# Minibinder variants against a nuclear transport factor 2 family protein

The target is a nuclear transport factor 2 family protein from *Phenylobacterium*.

Target sequence: MSRAEIVRAYLKAIEDRGDSLGCFAEDAVQEEFPNALVPTGARRTLADLREAAERGQGVLRSETYEVINLLESGNVVAAEVLWRGVLAVPLRSLQPGDAMKARFAVFFEFEGDKIRRQRNYDCFEPF

Starting binder sequence: GVDLKKLLKEAKKVLKEAKKALKEAGGDDPELESIVAAFKVIIKILEEADVSTTDEYKRKSAKADIIFALDGIGGDNALLKSEKYKKFKKVHNQ

Predicted structure:
């Protein structure tokens, strides 16, 4: 499986509420830079990712990751994604059933066939 | 439902303790920095939501926003095991 295919499978696993963490190296770090949903940004180990997923249970009814651009060079994959998250709860001006929408740029750095580092640049539409 | 006024009071206690711990660590502890930053956001969410509100949607919206603010916290810092943090989490989960 190519690194590009691994990234596509990762995003699909998130959509499907499946096992999205199997593609990460044990010492992987995900960094999310400050954005409208997570104003401080975040830096997450695998343990942090598991806890964040548990905390967020019941917040979204569904989410989709439409990959509109995907580039691979050496051990790096960059993806441009149209993201949509349909809310199960109220959030700011949005009601249950409304969608948050964002454009993501995501950089995945591989060590072998495992993601070792991930950086997210999440550009949310206002809500 | 959760009492946002009580939640704000508990969040302020956590922030105070996190700031003290960060100062004692010399101001160079990324985990404590993330906790301080997250609780500043949580306090802002609560102050903007009107902690006296009886509107169930506004209350649930603030609770959900806090879930995302807590995503800014990582690691195994001892403050995340403290009685003040545990009490905040208990109130938030009501």
């Amino acid at each position: 499986m190519s690194r590009a295919e691994i990234v596509r499978a990762y995003l699909k696993a998130i959509e499907d509420r499946g096992d999205s963490l199997g593609c990460f190296a044990e010492d992987a770090v995900q960094e999310e830079f400050p954005n409208a949903l997570v104003p401080t940004g975040a830096r997450r180990t695998l343990a942090d990712l598991r806890e964040a997923a548990e905390r967020g249970q019941g917040v979204l009814r569904s989410e989709t990751y439409e990959v509109i651009n995907l580039l691979e060079s050496g051990n790096v994959v960059a993806a441009e994604v149209l993201w949509r998250g349909v809310l199960a709860v109220p959030l700011r001006s949005l009601q249950p059933g409304d969608a948050m929408k964002a454009r993501f740029a995501v950089f995945f750095e591989f060590e072998g066939d495992k993601i070792r580092r991930q950086r997210n640049y999440d550009c949310f539409e206002p809500f | 439902g959760v009492d946002l006024k009580k939640l704000l009071k508990e969040a302020k206690k956590v922030l105070k303790e996190a700031k003290k711990a960060l100062k004692e660590a010399g101001g160079d502890d990324p985990e404590l920095e993330s906790i301080v930053a997250a609780f500043k956001v949580i306090i802002k969410i609560l102050e903007e939501a009107d902690v006296s509100t009886t509107d169930e949607y506004k209350r649930k919206s603030a609770k959900a926003d806090i879930i995302f603010a807590l995503d800014g916290i990582g690691g195994d810092n001892a403050l995340l095991k403290s009685e003040k943090y545990k009490k905040f989490k208990k109130v938030h989960n009501q």

All structures and binding outcomes here are computed predictions, not measurements.

## 1. Phe68 to Trp

The Phe68 to Trp variant is predicted to bind the target less tightly than the parent sequence, here the starting binder. Phe68, on binder helix 3, rests against target Leu37, Val59 and Leu91. The variant cannot be placed reliably, which suggests that the larger indole fits this hydrophobic patch poorly.

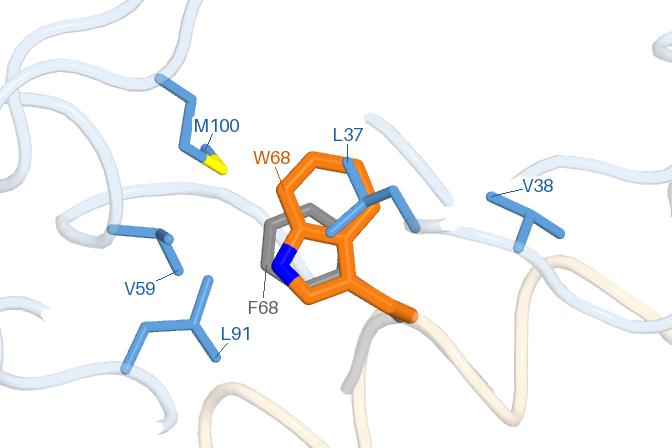
Phe68 to Trp near target Leu37, Val59 and Leu91, with the old side chain gray, the new one orange and target residues blue. The close-ups each come from a single predicted structure, whose polar contacts are dashed; the text counts only contacts that most of the models share.

## 2. Lys60 to Leu and Gly74 to Gln

Together, Lys60 to Leu and Gly74 to Gln send predicted binding sharply upward. On helix 3, Leu60 keeps lysine's contact with target Pro90. Loop residue Gly74 only grazes target Arg43 and Asp48, whereas Gln74 lies against Arg43. Elsewhere, binder Asp71 gains a salt bridge to target Arg44, and binder Phe68 loses target Leu91. Neither edit can be credited alone, and both enter the parent sequence.

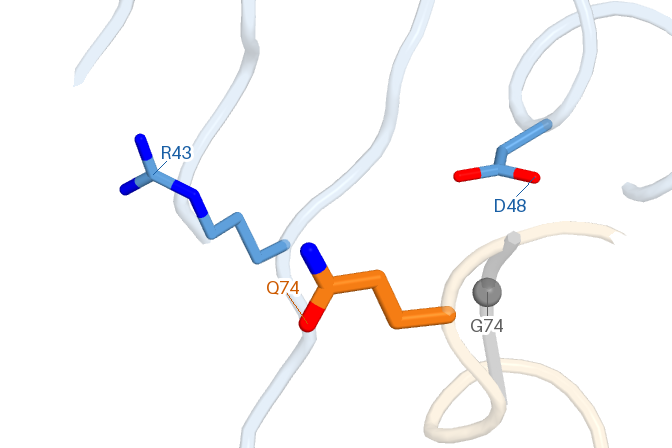
Gly74 to Gln, with target Arg43 and Asp48.

## 3. Asp65 to Gln

The Asp65 to Gln variant's predicted affinity decreases. This helix 3 position still touches target Leu91 and Arg92, but its salt bridge to Arg92 becomes a hydrogen bond. Glutamine may surrender the charge pairing without adding enough nonpolar surface to compensate.

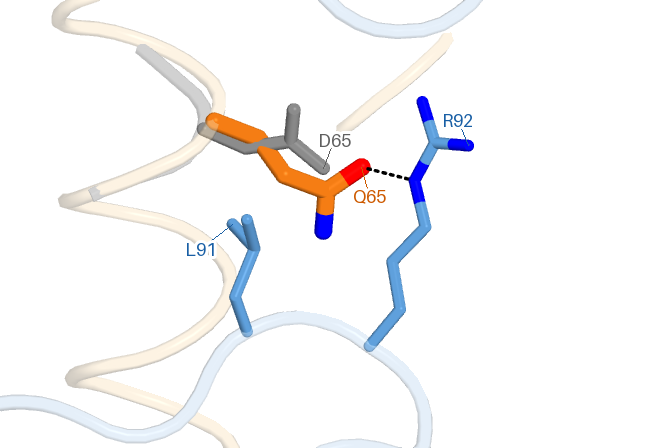
Asp65 to Gln, with target Leu91 and Arg92.

## 4. Ile67 to Val and Phe68 to Met

The outcome of Ile67 to Val with Phe68 to Met is a large predicted loss of binding. In the parent sequence, helix 3 residue Ile67 meets target Arg55, and Phe68 meets target Leu37 and Val59. No dependable binding geometry emerges. Either the shorter side chain or the missing ring could be responsible.

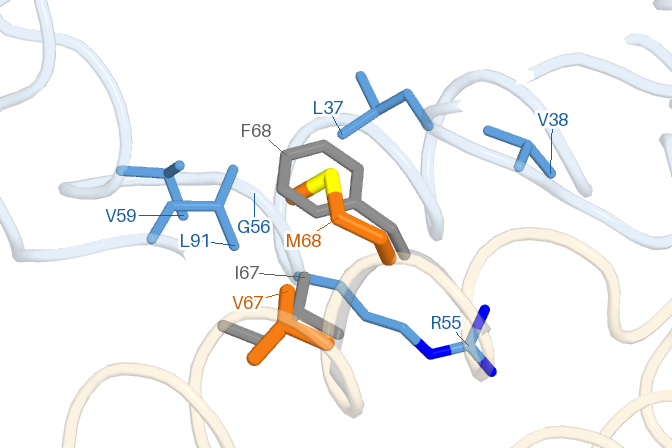
Ile67 to Val and Phe68 to Met, with target Leu37, Arg55 and Val59.

## 5. Asp71 to Ser

The takeaway for Asp71 to Ser is that modelled binding deteriorates greatly. From helix 3, Asp71 forms salt bridges with target Arg44 and Arg55. The variant's position on the target is uncertain, plausibly because a short, neutral side chain cannot replace a carboxylate between these arginines.

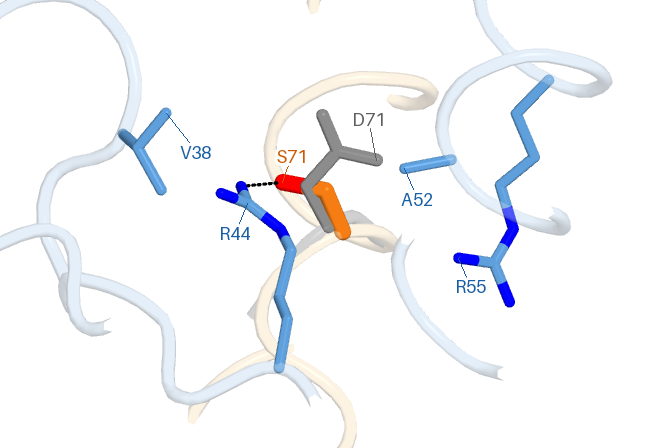
Asp71 to Ser, with target Val38, Arg44, Ala52 and Arg55.

## 6. Asp71 to Met

Should Asp71 to Met be adopted, the target is expected to be held far more weakly. Methionine offers length but no charge for target Arg44 and Arg55, and again the complex is poorly defined. Taken with serine, this points to a need for the acid.

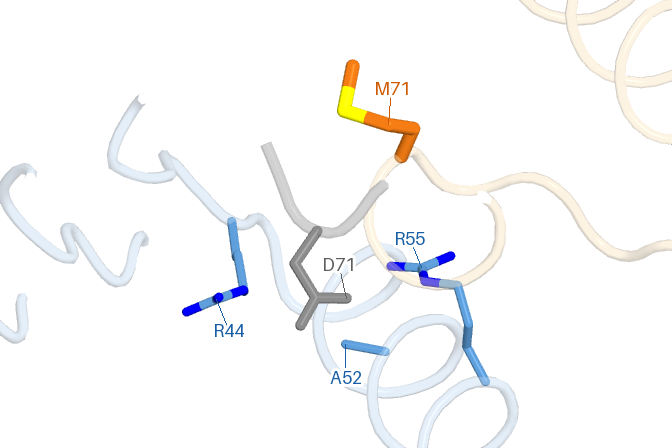
Asp71 to Met laid onto the parent pose, with target Arg44, Ala52 and Arg55.

## 7. Asp65 to Val

The Asp65 to Val variant is predicted to bind far less tightly than the parent sequence. Valine cannot form the salt bridge to target Arg92, and the binder finds no convincing placement. A short, beta-branched side chain, which forks next to the backbone, may both strain the helix and reach too little of the target.

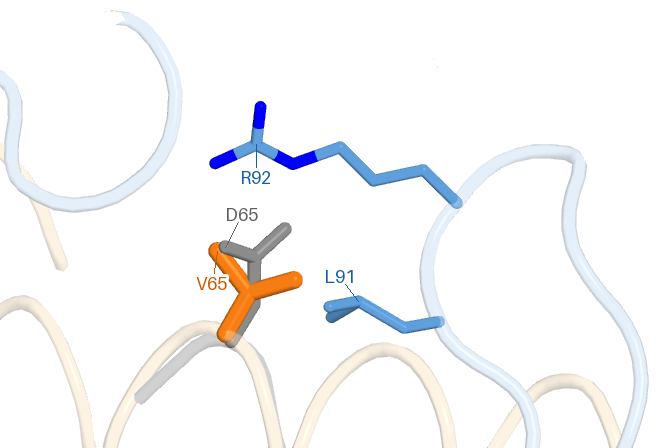
Asp65 to Val laid onto the parent pose, with target Leu91 and Arg92.

## 8. Ser61 to Arg and Ile67 to Val

For Ser61 to Arg with Ile67 to Val, the direction of predicted binding is steeply downward. Ser61, on helix 3, touches target Pro90 and hydrogen bonds to the backbone of target Arg92, while Ile67 meets target Arg55. The new contacts are uncertain. Arginine may crowd serine's site, but Ile67 to Val also appears in variant 4 and could contribute.

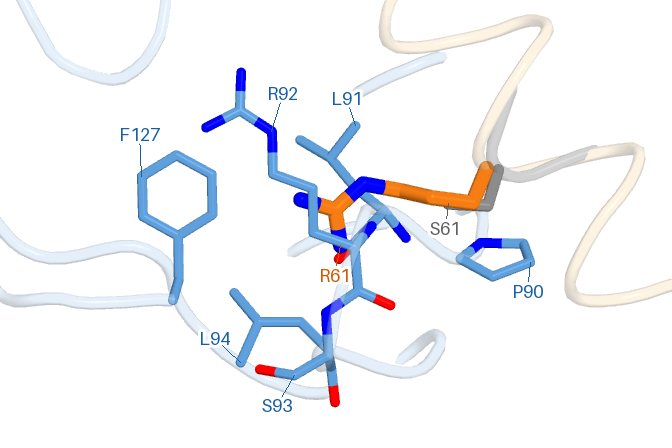
Ser61 to Arg laid onto the parent pose, with target Pro90, Leu91 and Arg92.

## 9. Ala64 to Thr

The Ala64 to Thr variant's computed affinity falls greatly. Ala64 only brushes target Val89, Pro90 and Leu91, and the variant has no trustworthy pose, so contacts explain little. Threonine's beta branch may sit badly in helix 3.

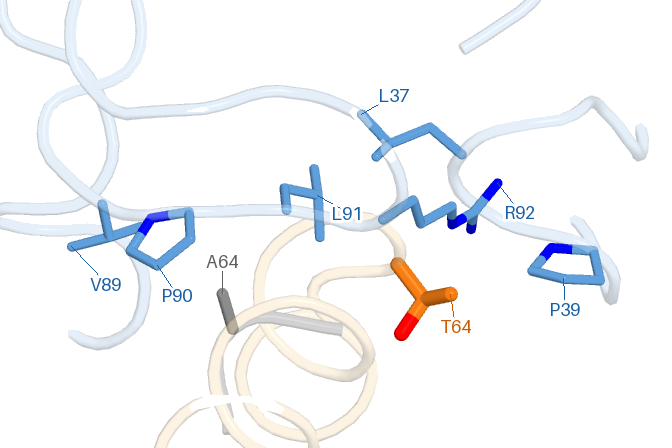
Ala64 to Thr laid onto the parent pose, with target Val89, Pro90 and Leu91.

## 10. Tyr57 to Met and Leu70 to Gln

The outcome of Tyr57 to Met with Leu70 to Gln is a large loss of modelled binding. Along helix 3, Tyr57 lies against target Pro90, Gln95 and Pro96, and Leu70 against target Arg55. The variant cannot be positioned with confidence, and the effects of removing a ring and adding polarity cannot be separated.

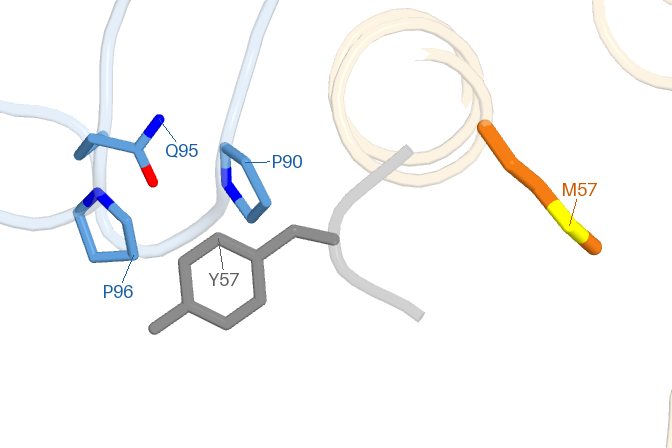
Tyr57 to Met laid onto the parent pose, with target Pro90, Gln95 and Pro96.

## 11. Leu60 to Asn and Phe68 to Ser

The takeaway for Leu60 to Asn with Phe68 to Ser is that predicted binding deteriorates severely. Leu60 covers target Pro90, and Phe68 covers target Leu37 and Val59. Their replacements leave the binding mode unresolved. Smaller, polar side chains probably suit these nonpolar surfaces poorly, though each edit's share is unknown.

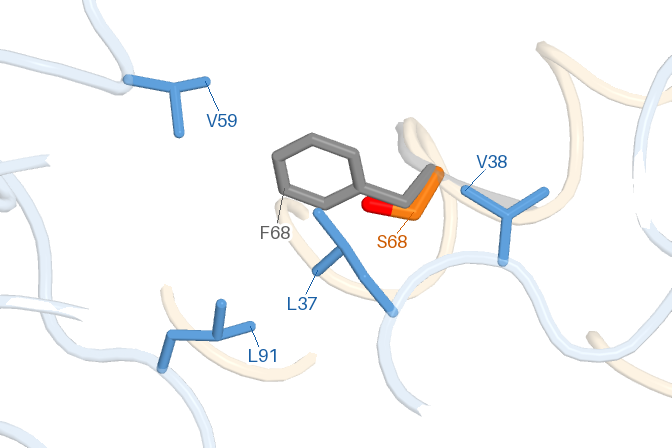
Phe68 to Ser laid onto the parent pose, with target Leu37, Val59 and Leu91.

## 12. Ala64 to Val

Should Ala64 to Val be adopted, the modelled hold on the target becomes far weaker. The binder shifts, and Val64 has no consistent partner where alanine skims target Val89 to Leu91. Binder Tyr57 loses target Gln95 and Pro96, and binder Asp65 loses target Leu91. As with threonine, beta branching is a plausible cause.

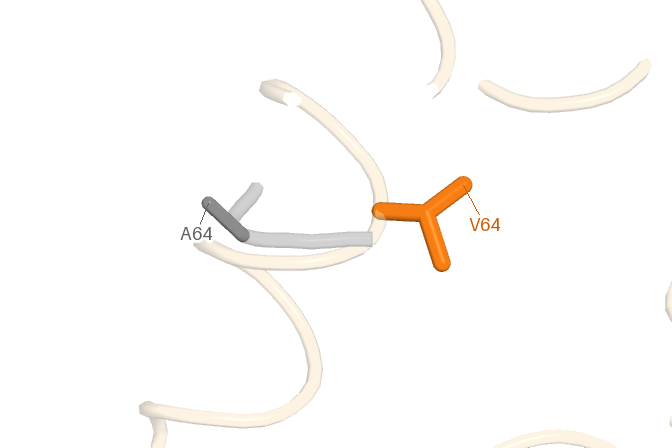
Ala64 to Val, with the parent binder laid onto the new pose.

## 13. Tyr57 to Arg

The Tyr57 to Arg variant is predicted to bind more tightly than the parent sequence. Arg57 gives up target Pro96, keeps Pro90 and Gln95, and hydrogen bonds to target Gln95 and the Arg92 backbone. Binder Ser61 also gains target Leu91. Arginine's reach and hydrogen bond donors may suit this target loop. The edit is carried forward.

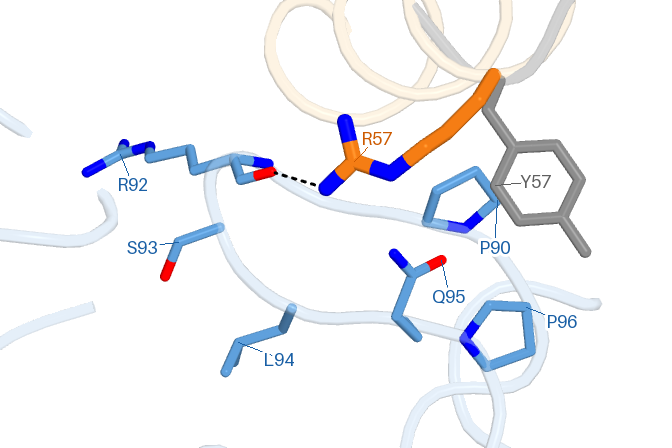
Tyr57 to Arg, with target Pro90, Arg92, Gln95 and Pro96.

## 14. Leu70 to Ala

Leu70 to Ala sends computed binding sharply downward. Leucine leans on target Arg55, whereas alanine keeps no stable contact. A methyl group is probably too short to reach the arginine.

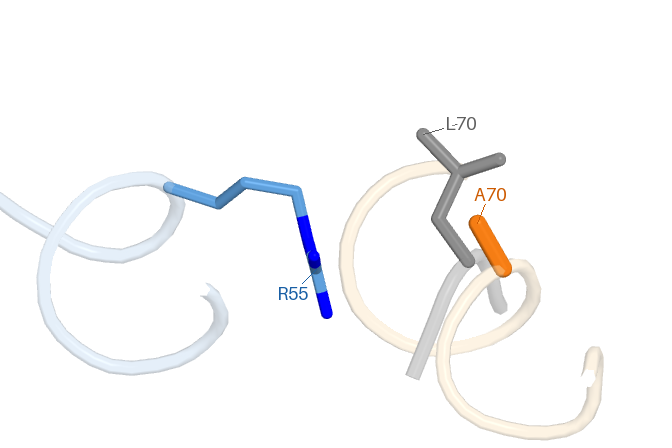
Leu70 to Ala, with target Arg55.

## 15. Leu70 to Phe

The Leu70 to Phe variant's predicted affinity decreases greatly. Phenylalanine touches target Arg55, as leucine does, so the contacts do not explain the loss. Side chain shape may matter here.

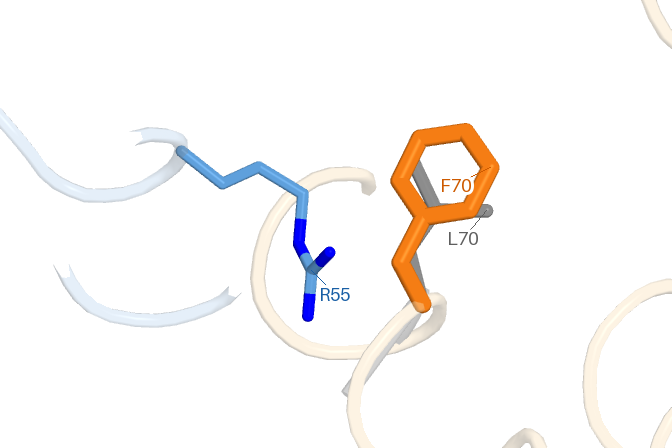
Leu70 to Phe, with target Arg55.

## 16. Ile67 to Phe

The outcome of Ile67 to Phe is a predicted loss of binding. Phe67 keeps target Arg55 and adds Val59, while binder Ala37 and Phe68 gain target Thr40 and Leu91, respectively. However, binder Leu70 loses target Arg55, and binder Asp71 comes near the like charge of target Glu32. These costs appear to outweigh the added packing.

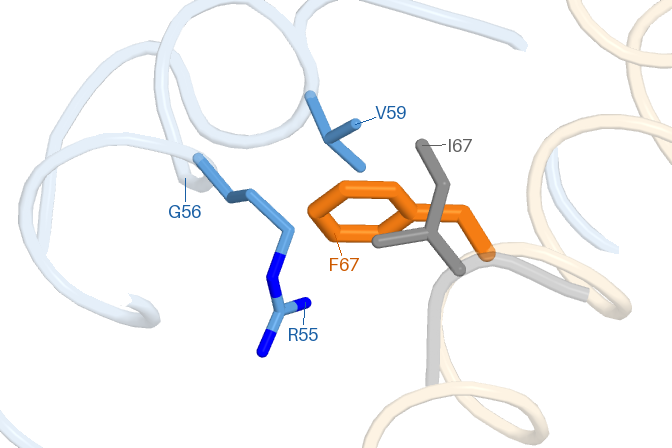
Ile67 to Phe, with target Arg55, Gly56 and Val59.

## 17. Phe68 to Leu

The takeaway for Phe68 to Leu is that computed binding deteriorates greatly. Leu68 keeps target Leu37 but exchanges Val59 for Leu91. Binder Ala37 gains target Thr40, while binder Asp71 loses its salt bridge to target Arg44. The phenyl ring may help seat helix 3 in a way that hydrophobicity alone cannot.

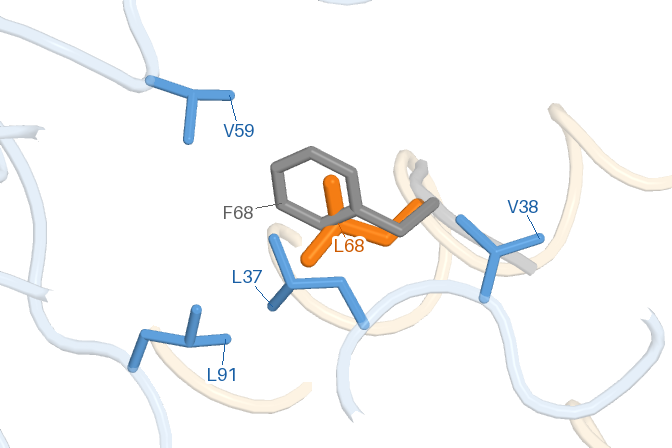
Phe68 to Leu, with target Leu37, Val59 and Leu91.

## 18. Asp65 to Leu

With Asp65 to Leu adopted, the target is expected to be held more tightly. Leu65 keeps target Leu91 and replaces the Arg92 salt bridge with packing against that arginine, while binder Ser61 loses target Pro90. Leucine is less polar than glutamine, and longer and more helix-friendly than valine, which may let it more than repay the lost charge pair. The edit joins the parent sequence.

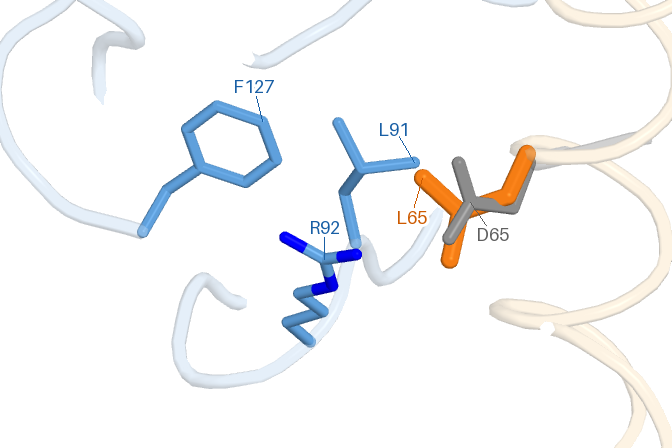
Asp65 to Leu, with target Leu91, Arg92 and Phe127.

## 19. Ala64 to Tyr

The Ala64 to Tyr variant is predicted to bind about as tightly as the parent sequence. Where alanine hardly reaches the target, tyrosine meets target Val59 and Val89, but binder Leu70 loses target Arg55, possibly cancelling the gain. Tolerance of this large ring suggests that branching, more than size, hampers threonine and valine. Ala64 stays.

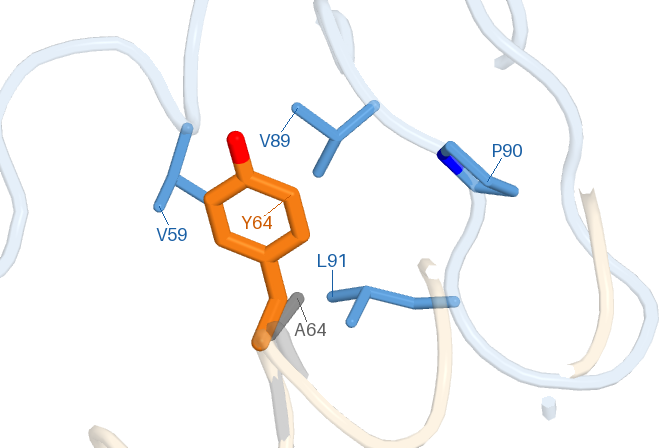
Ala64 to Tyr, with target Val59, Val89, Pro90 and Leu91.

## The best-ranked design

Variant 18 ranks best, carrying Tyr57 to Arg, Lys60 to Leu, Asp65 to Leu and Gly74 to Gln. Its predicted binding is far better than the starting binder's, and its interface is modelled with confidence.

Final binder sequence: GVDLKKLLKEAKKVLKEAKKALKEAGGDDPELESIVAAFKVIIKILEEADVSTTDERKRLSAKALIIFALDGIQGDNALLKSEKYKKFKKVHNQ

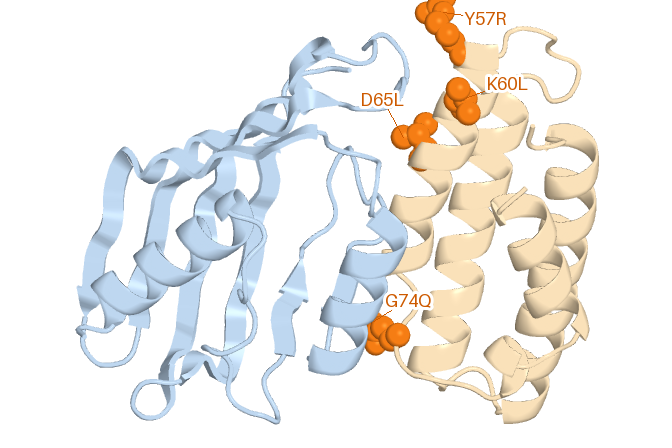
The final complex, with the target pale blue, the binder pale orange and side chains that differ from the start as orange spheres.

## What the predictions favor

Binder helix 3 carries most of the interface, supported by helix 2 residue Val41 on target Pro39 and loop residue Gln74 on target Arg43.

Along the target loop from Pro90 to Gln95, the predictions favor arginine at binder position 57 and nonpolar leucine at 65, with Ser61 hydrogen bonding to the target Arg92 backbone. Arg57 retains only its Pro90 contact in the final model, so its hydrogen bonds are uncertain. Binder Leu60 and Gln74 are favored as a pair.

Further along the helix, the predictions favor phenylalanine at 68 against target Leu37 and Val59, aliphatic Ile67 and Leu70 against target Arg55, and negatively charged Asp71 between target Arg44 and Arg55.

They argue against neutralizing binder position 71, resizing 68 or 70, enlarging 67, placing glutamine at 65, or putting beta-branched residues at 64 or 65. Added contacts bring no predicted benefit in the variants where binder Leu70 loses target Arg55.